# Designing a minibinder against a DUF402 protein

The surface covered here belongs to a DUF402 domain-containing protein from Cohnella. It consists largely of β-strands, with exposed hydrophobic side chains and an acidic stretch at one edge. A 64-residue helical minibinder lies across it.

Target sequence: MKHRIRALKYGNLPHYEWDAEVLKTTDDYVLAKCERGRALTHHTKGKTFIMNHSSLELFSLNHGYTVAFEIRDGRMASIYCNVALPSIVDGRGLSFVDLDLDLLYDGEKWAVVDEDEFEDNRRKYGYPEELVAYALDSLQELRRRADRREFPFNGELDEYMNELIEESREAPAR

Starting binder: SKEELKKRIEKKKFKLKFLLKQFGFDLSDEEFDKVMDEVFGKDFYDKIKDDMDMFEALLEILEQ

Here is the predicted structure of the unmutated complex.
């Protein structure tokens, strides 16, 4: 089933949108795939980015993060994790409120990024202290899961990952 | 502090290189630094700006 994915800023302000195909839905997460060549639309700038990779994307319904496993050159090349409020599914698709902090894996090392944007945005948007604590706790949980190879970094999603990799190798551009 | 600013700059570089890879531009550290200097100039590192604005500018030049 196709879904529109909407990343929002705090206050439900539009930020980014892209299309995905839902592969699995559980009480804990939605798993989707995004195809190479998809449009990533930046709402504020009106700019569209054409993505040069496929991805397997997990949207937690209960935890404060999303995880994108990015496929390039016939392999899982990188990982992009957003710290966010738990994702919401409704009649318009799937949405999440981005809380600025990101955890990235570039194929060699993990790094937390956008701490300065988080500090700026907490002032700009007036994050309540409980939201700040939630974001920091969620980042710490995400780091712990990555470090200890806990779900979703533990291989449980490998069958979906491998299928998407094979699809990316079999579909010549037209 | 100086050390804190240096860390912020390194993380900005890391994220920008990461984003460029997503769009098919896998630059070495040397290549990335050269493009950064050409687009933003040397003094940019003292006054870091919005990541996505910087990414758009780099992407526009690299796609040309």
């Amino acid at each position: 089933m196709k879904h529109r994915i909407r990343a929002l800023k705090y206050g439900n302000l539009p930020h980014y949108e892209w299309d995905a195909e839902v592969l699995k839905t559980t009480d804990d997460y939605v798993l989707a795939k995004c195809e190479r060549g998809r449009a990533l639309t930046h709402h504020t700038k009106g700019k569209t980015f054409i993505m040069n990779h496929s991805s397997l994307e997990l949207f937690s319904l209960n935890h404060g993060y999303t995880v994108a496993f990015e496929i390039r050159d016939g392999r899982m090349a990188s990982i992009y994790c957003n710290v966010a409020l738990p994702s919401i599914v409704d009649g318009r698709g799937l949405s999440f409120v981005d809380l600025d902090l990101d955890l990235l894996y570039d194929g060699e090392k993990w790094a937390v990024v956008d701490e300065d944007e988080f500090e700026d945005n907490r002032r700009k948007y007036g994050y309540p202290e409980e939201l700040v604590a939630y974001a920091l706790d969620s980042l710490q949980e995400l780091r712990r899961r990555a470090d200890r190879r806990e779900f979703p970094f533990n291989g449980e999603l490998d069958e979906y990952m491998n299928e998407l990799i094979e699809e990316s190798r079999e579909a010549p551009a037209r | 502090s100086k050390e804190e600013l240096k860390k912020r700059i390194e993380k900005k570089k890391f994220k920008l290189k990461f984003l460029l890879k997503q769009f098919g531009f896998d630059l070495s550290d040397e290549e990335f630094d050269k493009v950064m200097d050409e687009v933003f100039g040397k003094d940019f590192y003292d006054k870091i700006k919005d990541d996505m604005d910087m990414f758009e500018a780099l992407l526009e030049i690299l796609e040309q």

All structures and outcomes here come from computation, and none has been confirmed by experiment.

Binder helix 1 runs from the target's acidic D114–D116 past L104 to M51, while binder helix 3 meets target K45 and F49. Each trial makes replacements in the template, meaning the best design so far, and is compared with it.

## Trial 1

K12H+D53G+E60Q is predicted to weaken binding. In helix 1, H12 gains a hydrogen bond to target D116, but binder K11 loses its salt bridge and hydrogen bond. In helix 3, glycine gives up the salt bridge to target K45, and position 60 makes no steady contact either way. The losses plausibly outweigh the gain.

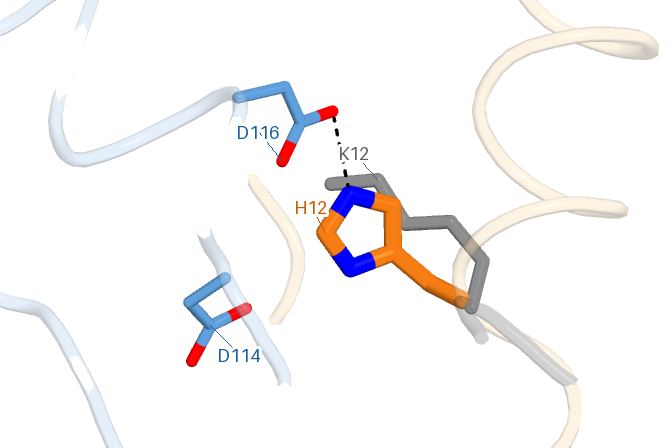
K12H near target D114 and D116, with the old side chain gray, the new one orange and the target blue. Dashes in these pictures mark polar contacts in a single prediction; the description keeps to bonds found in a majority of the models.

## Trial 2

F14H+K15R+E56N is a much poorer predicted binder, with no reliable placement on the target. In the template, F14 packs against target L104 and A111, K15 pairs with target D114, and E56 lies against target K47. Any of these could be missed.

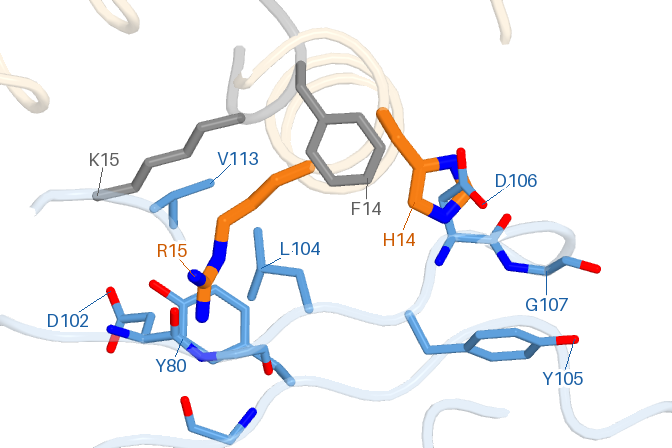
K15R and F14H, overlaid on the template's pose, near target D102, L104 and D106.

## Trial 3

K15H+F23V+G24S is computed to be strongly unfavorable, and its position on the target is uncertain. Mostly neutral histidine is a poor substitute for lysine beside target D114. However, valine also shrinks the side chain facing target F49 and M51, and serine restricts a loop, so the cause is unresolved.

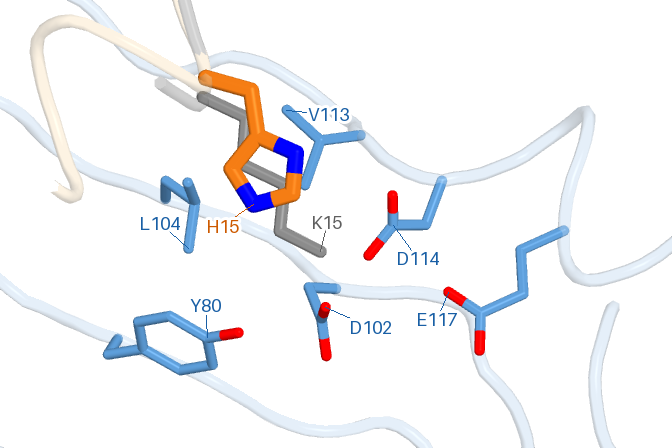
K15H near target D102, V113 and D114.

## Trial 4

F18L+D53W is predicted to weaken binding greatly. Leucine still reaches target L104 and D106 but loses the ring's contacts with target E70, S78, Y80 and Y105. Tryptophan only grazes target K45, where aspartate formed a salt bridge. Either loss could be responsible.

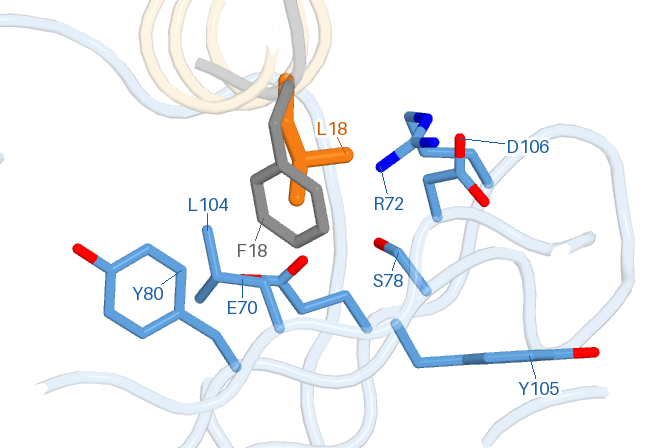
F18L near target Y80, L104 and D106.

## Trial 5

F14Y+K15Y+F23L gives a far poorer predicted binder with no dependable pose. It adds a hydroxyl to the ring on target L104, removes the charge facing target D114 and trims the contact residue beside target F49. Their effects cannot be separated.

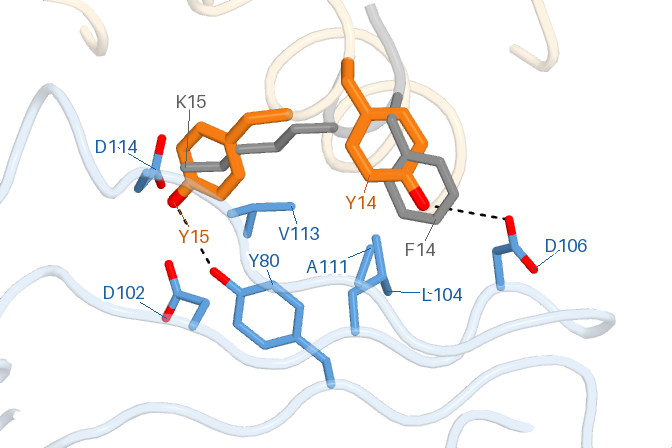
F14Y and K15Y near target L104, A111 and D114.

## Trial 6

F18I+D51S is predicted to strengthen binding and becomes the template. Binder D51 sat close to target D114 and E117, all three negative, whereas serine hydrogen-bonds to both. Binder K12 now forms salt bridges with them too.

I18 touches the same target residues as L18 did in trial 4. This suggests that the ring is dispensable and that relieving repulsion drives the gain, although neither replacement is tried alone.

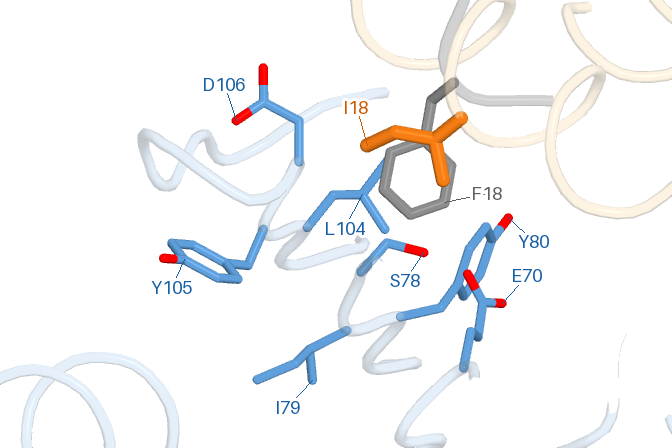
F18I near target Y80, L104 and D106.

## Trial 7

F14E+D53E+L59V is computed to be highly unfavorable, leaving no trustworthy pose. Glutamate at 14 would put a negative charge against target L104 and near D106, a likely mismatch. The other replacements lengthen the partner of target K45 and shorten a side chain resting on target F49.

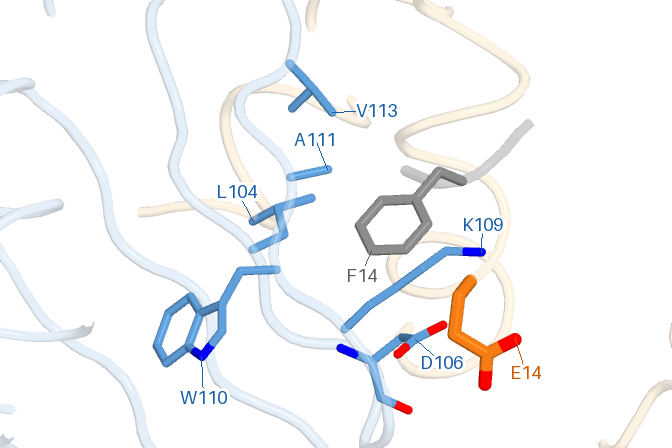
F14E, overlaid on the template's pose, near target L104, D106 and A111.

## Trial 8

Binding is predicted to weaken sharply with F14M+E60L. Methionine keeps target L104, D106 and A111 but loses K109, and a flexible chain may cover this patch less well than a flat ring. Leucine also removes the salt bridge that E60 makes with target K47 in this template.

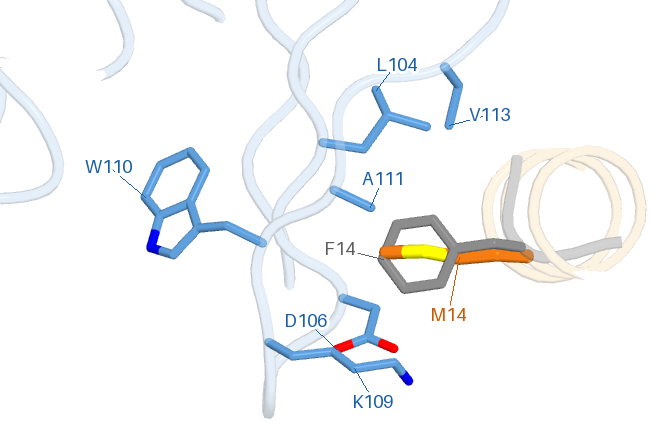
F14M near target L104, K109 and A111.

## Trial 9

L19A+Q22Y is a much poorer predicted binder and cannot be placed with confidence. Template L19 rests on target Y80, while Q22, late in helix 1, hydrogen-bonds to target N52, H53 and E70. Alanine probably falls short of Y80, and tyrosine may crowd the polar site.

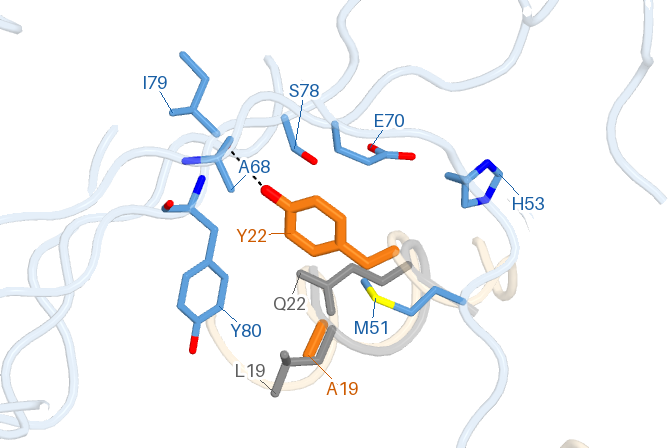
Q22Y and L19A near target H53, E70 and Y80.

## Trial 10

Q22M+S51E is computed to be very unfavorable. Methionine packs against target H53, E70 and Y80 but makes none of glutamine's hydrogen bonds. Glutamate returns negative charge beside target D114 and E117, and binder R8 loses its salt bridge to target D116. Both replacements sacrifice hydrogen bonds, so both may contribute.

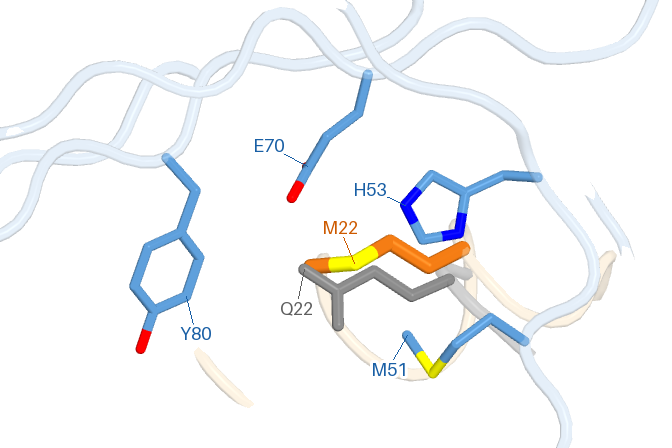
Q22M near target H53, E70 and Y80.

## Trial 11

R8I+F14L+K21R is predicted to weaken binding severely. Isoleucine gives up the salt bridge to target D116, and leucine retains only target D106 of the ring's partners. R21 still packs against target R72 but brings like charges close. Each change is a plausible liability.

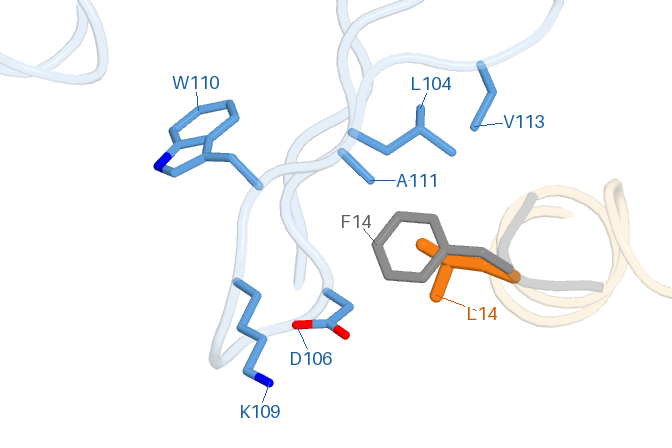
F14L near target L104, D106 and A111.

## Trial 12

F23V+D26N+E63R is a better predicted binder and is carried forward as the template. Valine merely brushes target F49, I50 and M51, where phenylalanine packed. N26 loses a loop salt bridge to target R72, and position 63 has no steady contact before or after.

Binder M52 and F55 gain packing on target F49, so the smaller valine may let helix 3 settle closer, but the contacts do not clearly explain the gain. F23V also appeared in trial 3, so its companions there now look more suspect.

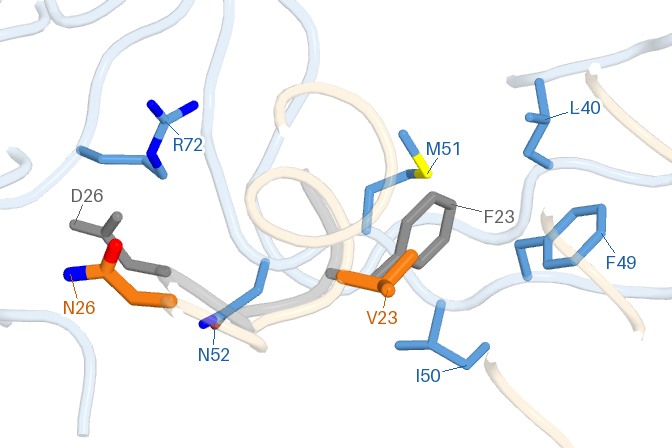
F23V and D26N near target F49, M51 and R72.

## Trial 13

K15F+Q22E+D50R is computed to be strongly unfavorable. In the loop, R50 turns repulsion from target E117 into a salt bridge. But F15 forfeits salt bridges to target D102 and D114, and E22 faces target E70 with a like charge instead of a hydrogen bond. These costs appear to dominate.

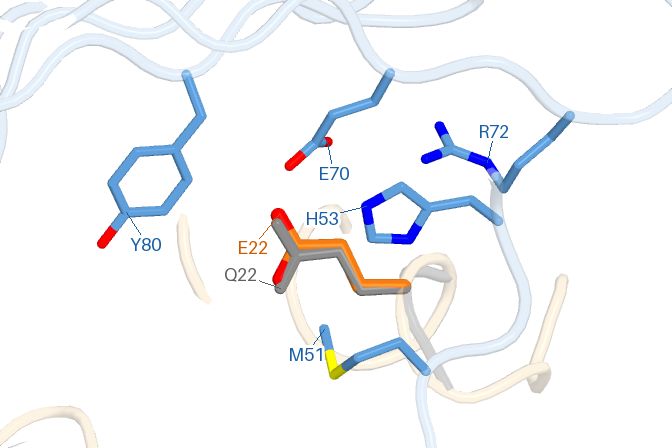
Q22E near target M51, H53 and E70.

## Trial 14

K11N+Q22R gives a poorer predicted binder. Asparagine keeps the hydrogen bond to the target V112 backbone but loses the packing there and the salt bridge to target E115. Arginine gains a salt bridge to target E70 while losing the hydrogen bond to target H53. The new pairing apparently cannot repay the losses.

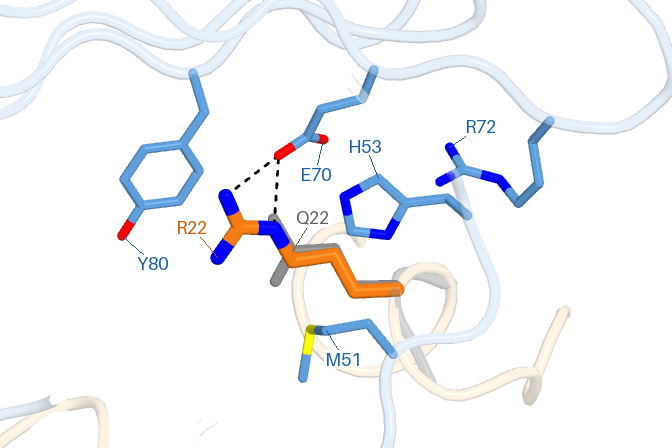
Q22R near target H53, E70 and Y80.

## Trial 15

K13M+Q22R+S51D is predicted to weaken binding drastically, and no reliable pose emerges. K13 has no steady target contact, and R22 was accommodated in trial 14. Suspicion therefore falls on aspartate, which would restore the repulsion from target D114 and E117.

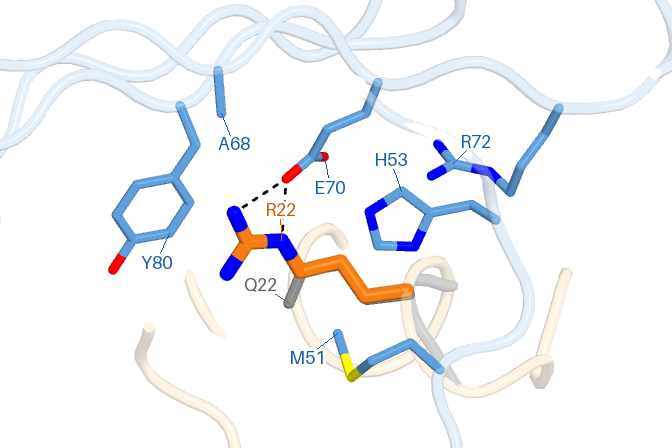
Q22R near target H53, E70 and R72.

## Trial 16

D50M+F55Y+L59T is a far poorer predicted binder. M50 removes a like charge near target E117 but makes no steady contact. Y55 still packs on target F49, whereas the smaller, polar T59 loses it. Binder S51 and K12 also lose bonds to the acidic edge, suggesting that helix 3 shifts.

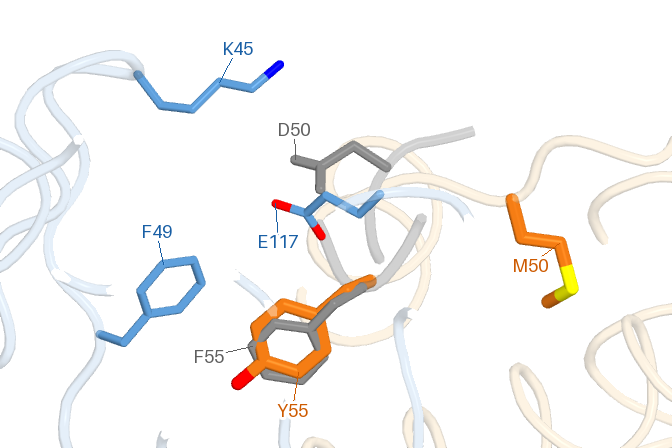
F55Y and D50M near target K45, F49 and E117.

## Trial 17

K12H+M52W is computed to be markedly unfavorable. Tryptophan keeps target Y16 and F49, adding a hydrogen bond to Y16 and packing on target H42. Histidine, however, trades salt bridges to target D114, D116 and E117 for a hydrogen bond to D116. As in trial 1, binder K11 loses its hold on the target V112 backbone, hinting that H12 unsettles helix 1.

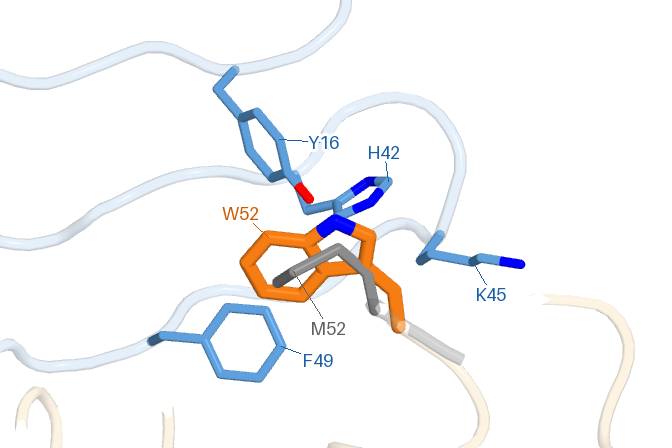
M52W near target Y16, H42 and F49.

## Trial 18

Q22G+G24D+E56H is predicted to weaken binding greatly. G22 keeps only the backbone hydrogen bond to target N52, and D24 just skims the surface. H56 loses the salt bridge to target K45 and packing on target K47 and F49. Contacts thus thin out on both helices, the likely cause.

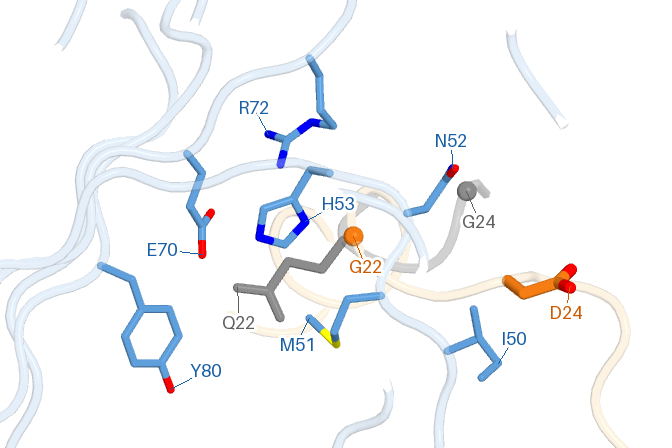
Q22G and G24D near target N52, H53 and E70.

## What this target wants

The best design comes from trial 12. It carries F18I+F23V+D26N+D51S+E63R and is a far better predicted binder than the start, with a confidently modelled interface.

Final binder: SKEELKKRIEKKKFKLKILLKQVGFNLSDEEFDKVMDEVFGKDFYDKIKDSMDMFEALLEILRQ

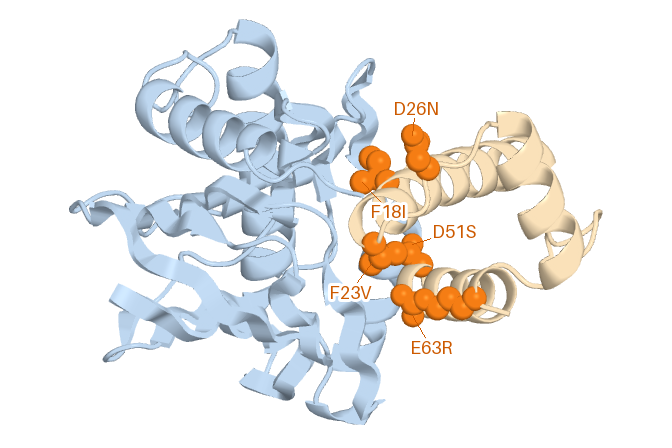
The final complex, with the target pale blue, the binder pale orange and side chains that differ from the start as orange spheres.

Replacements always come in groups, so preferences at single positions are inferences.

At the acidic edge, the predictions favor positive side chains at binder positions 8, 11, 12 and 15, facing target D102 and D114–E117. Binder position 51 suits a small, neutral hydrogen-bonding residue such as serine.

On the strands, they favor phenylalanine at binder position 14, over target L104 and A111, and glutamine at 22, against target H53 and E70. Smaller aliphatic residues can serve at 18 and 23. In helix 3, hydrophobic M52, F55 and L59 cover target F49, while acidic D53 and E56 pair with target K45.

The predictions argue against acids at binder positions 22 and 51, against replacing F14, and against giving up helix 1's salt bridges for extra packing.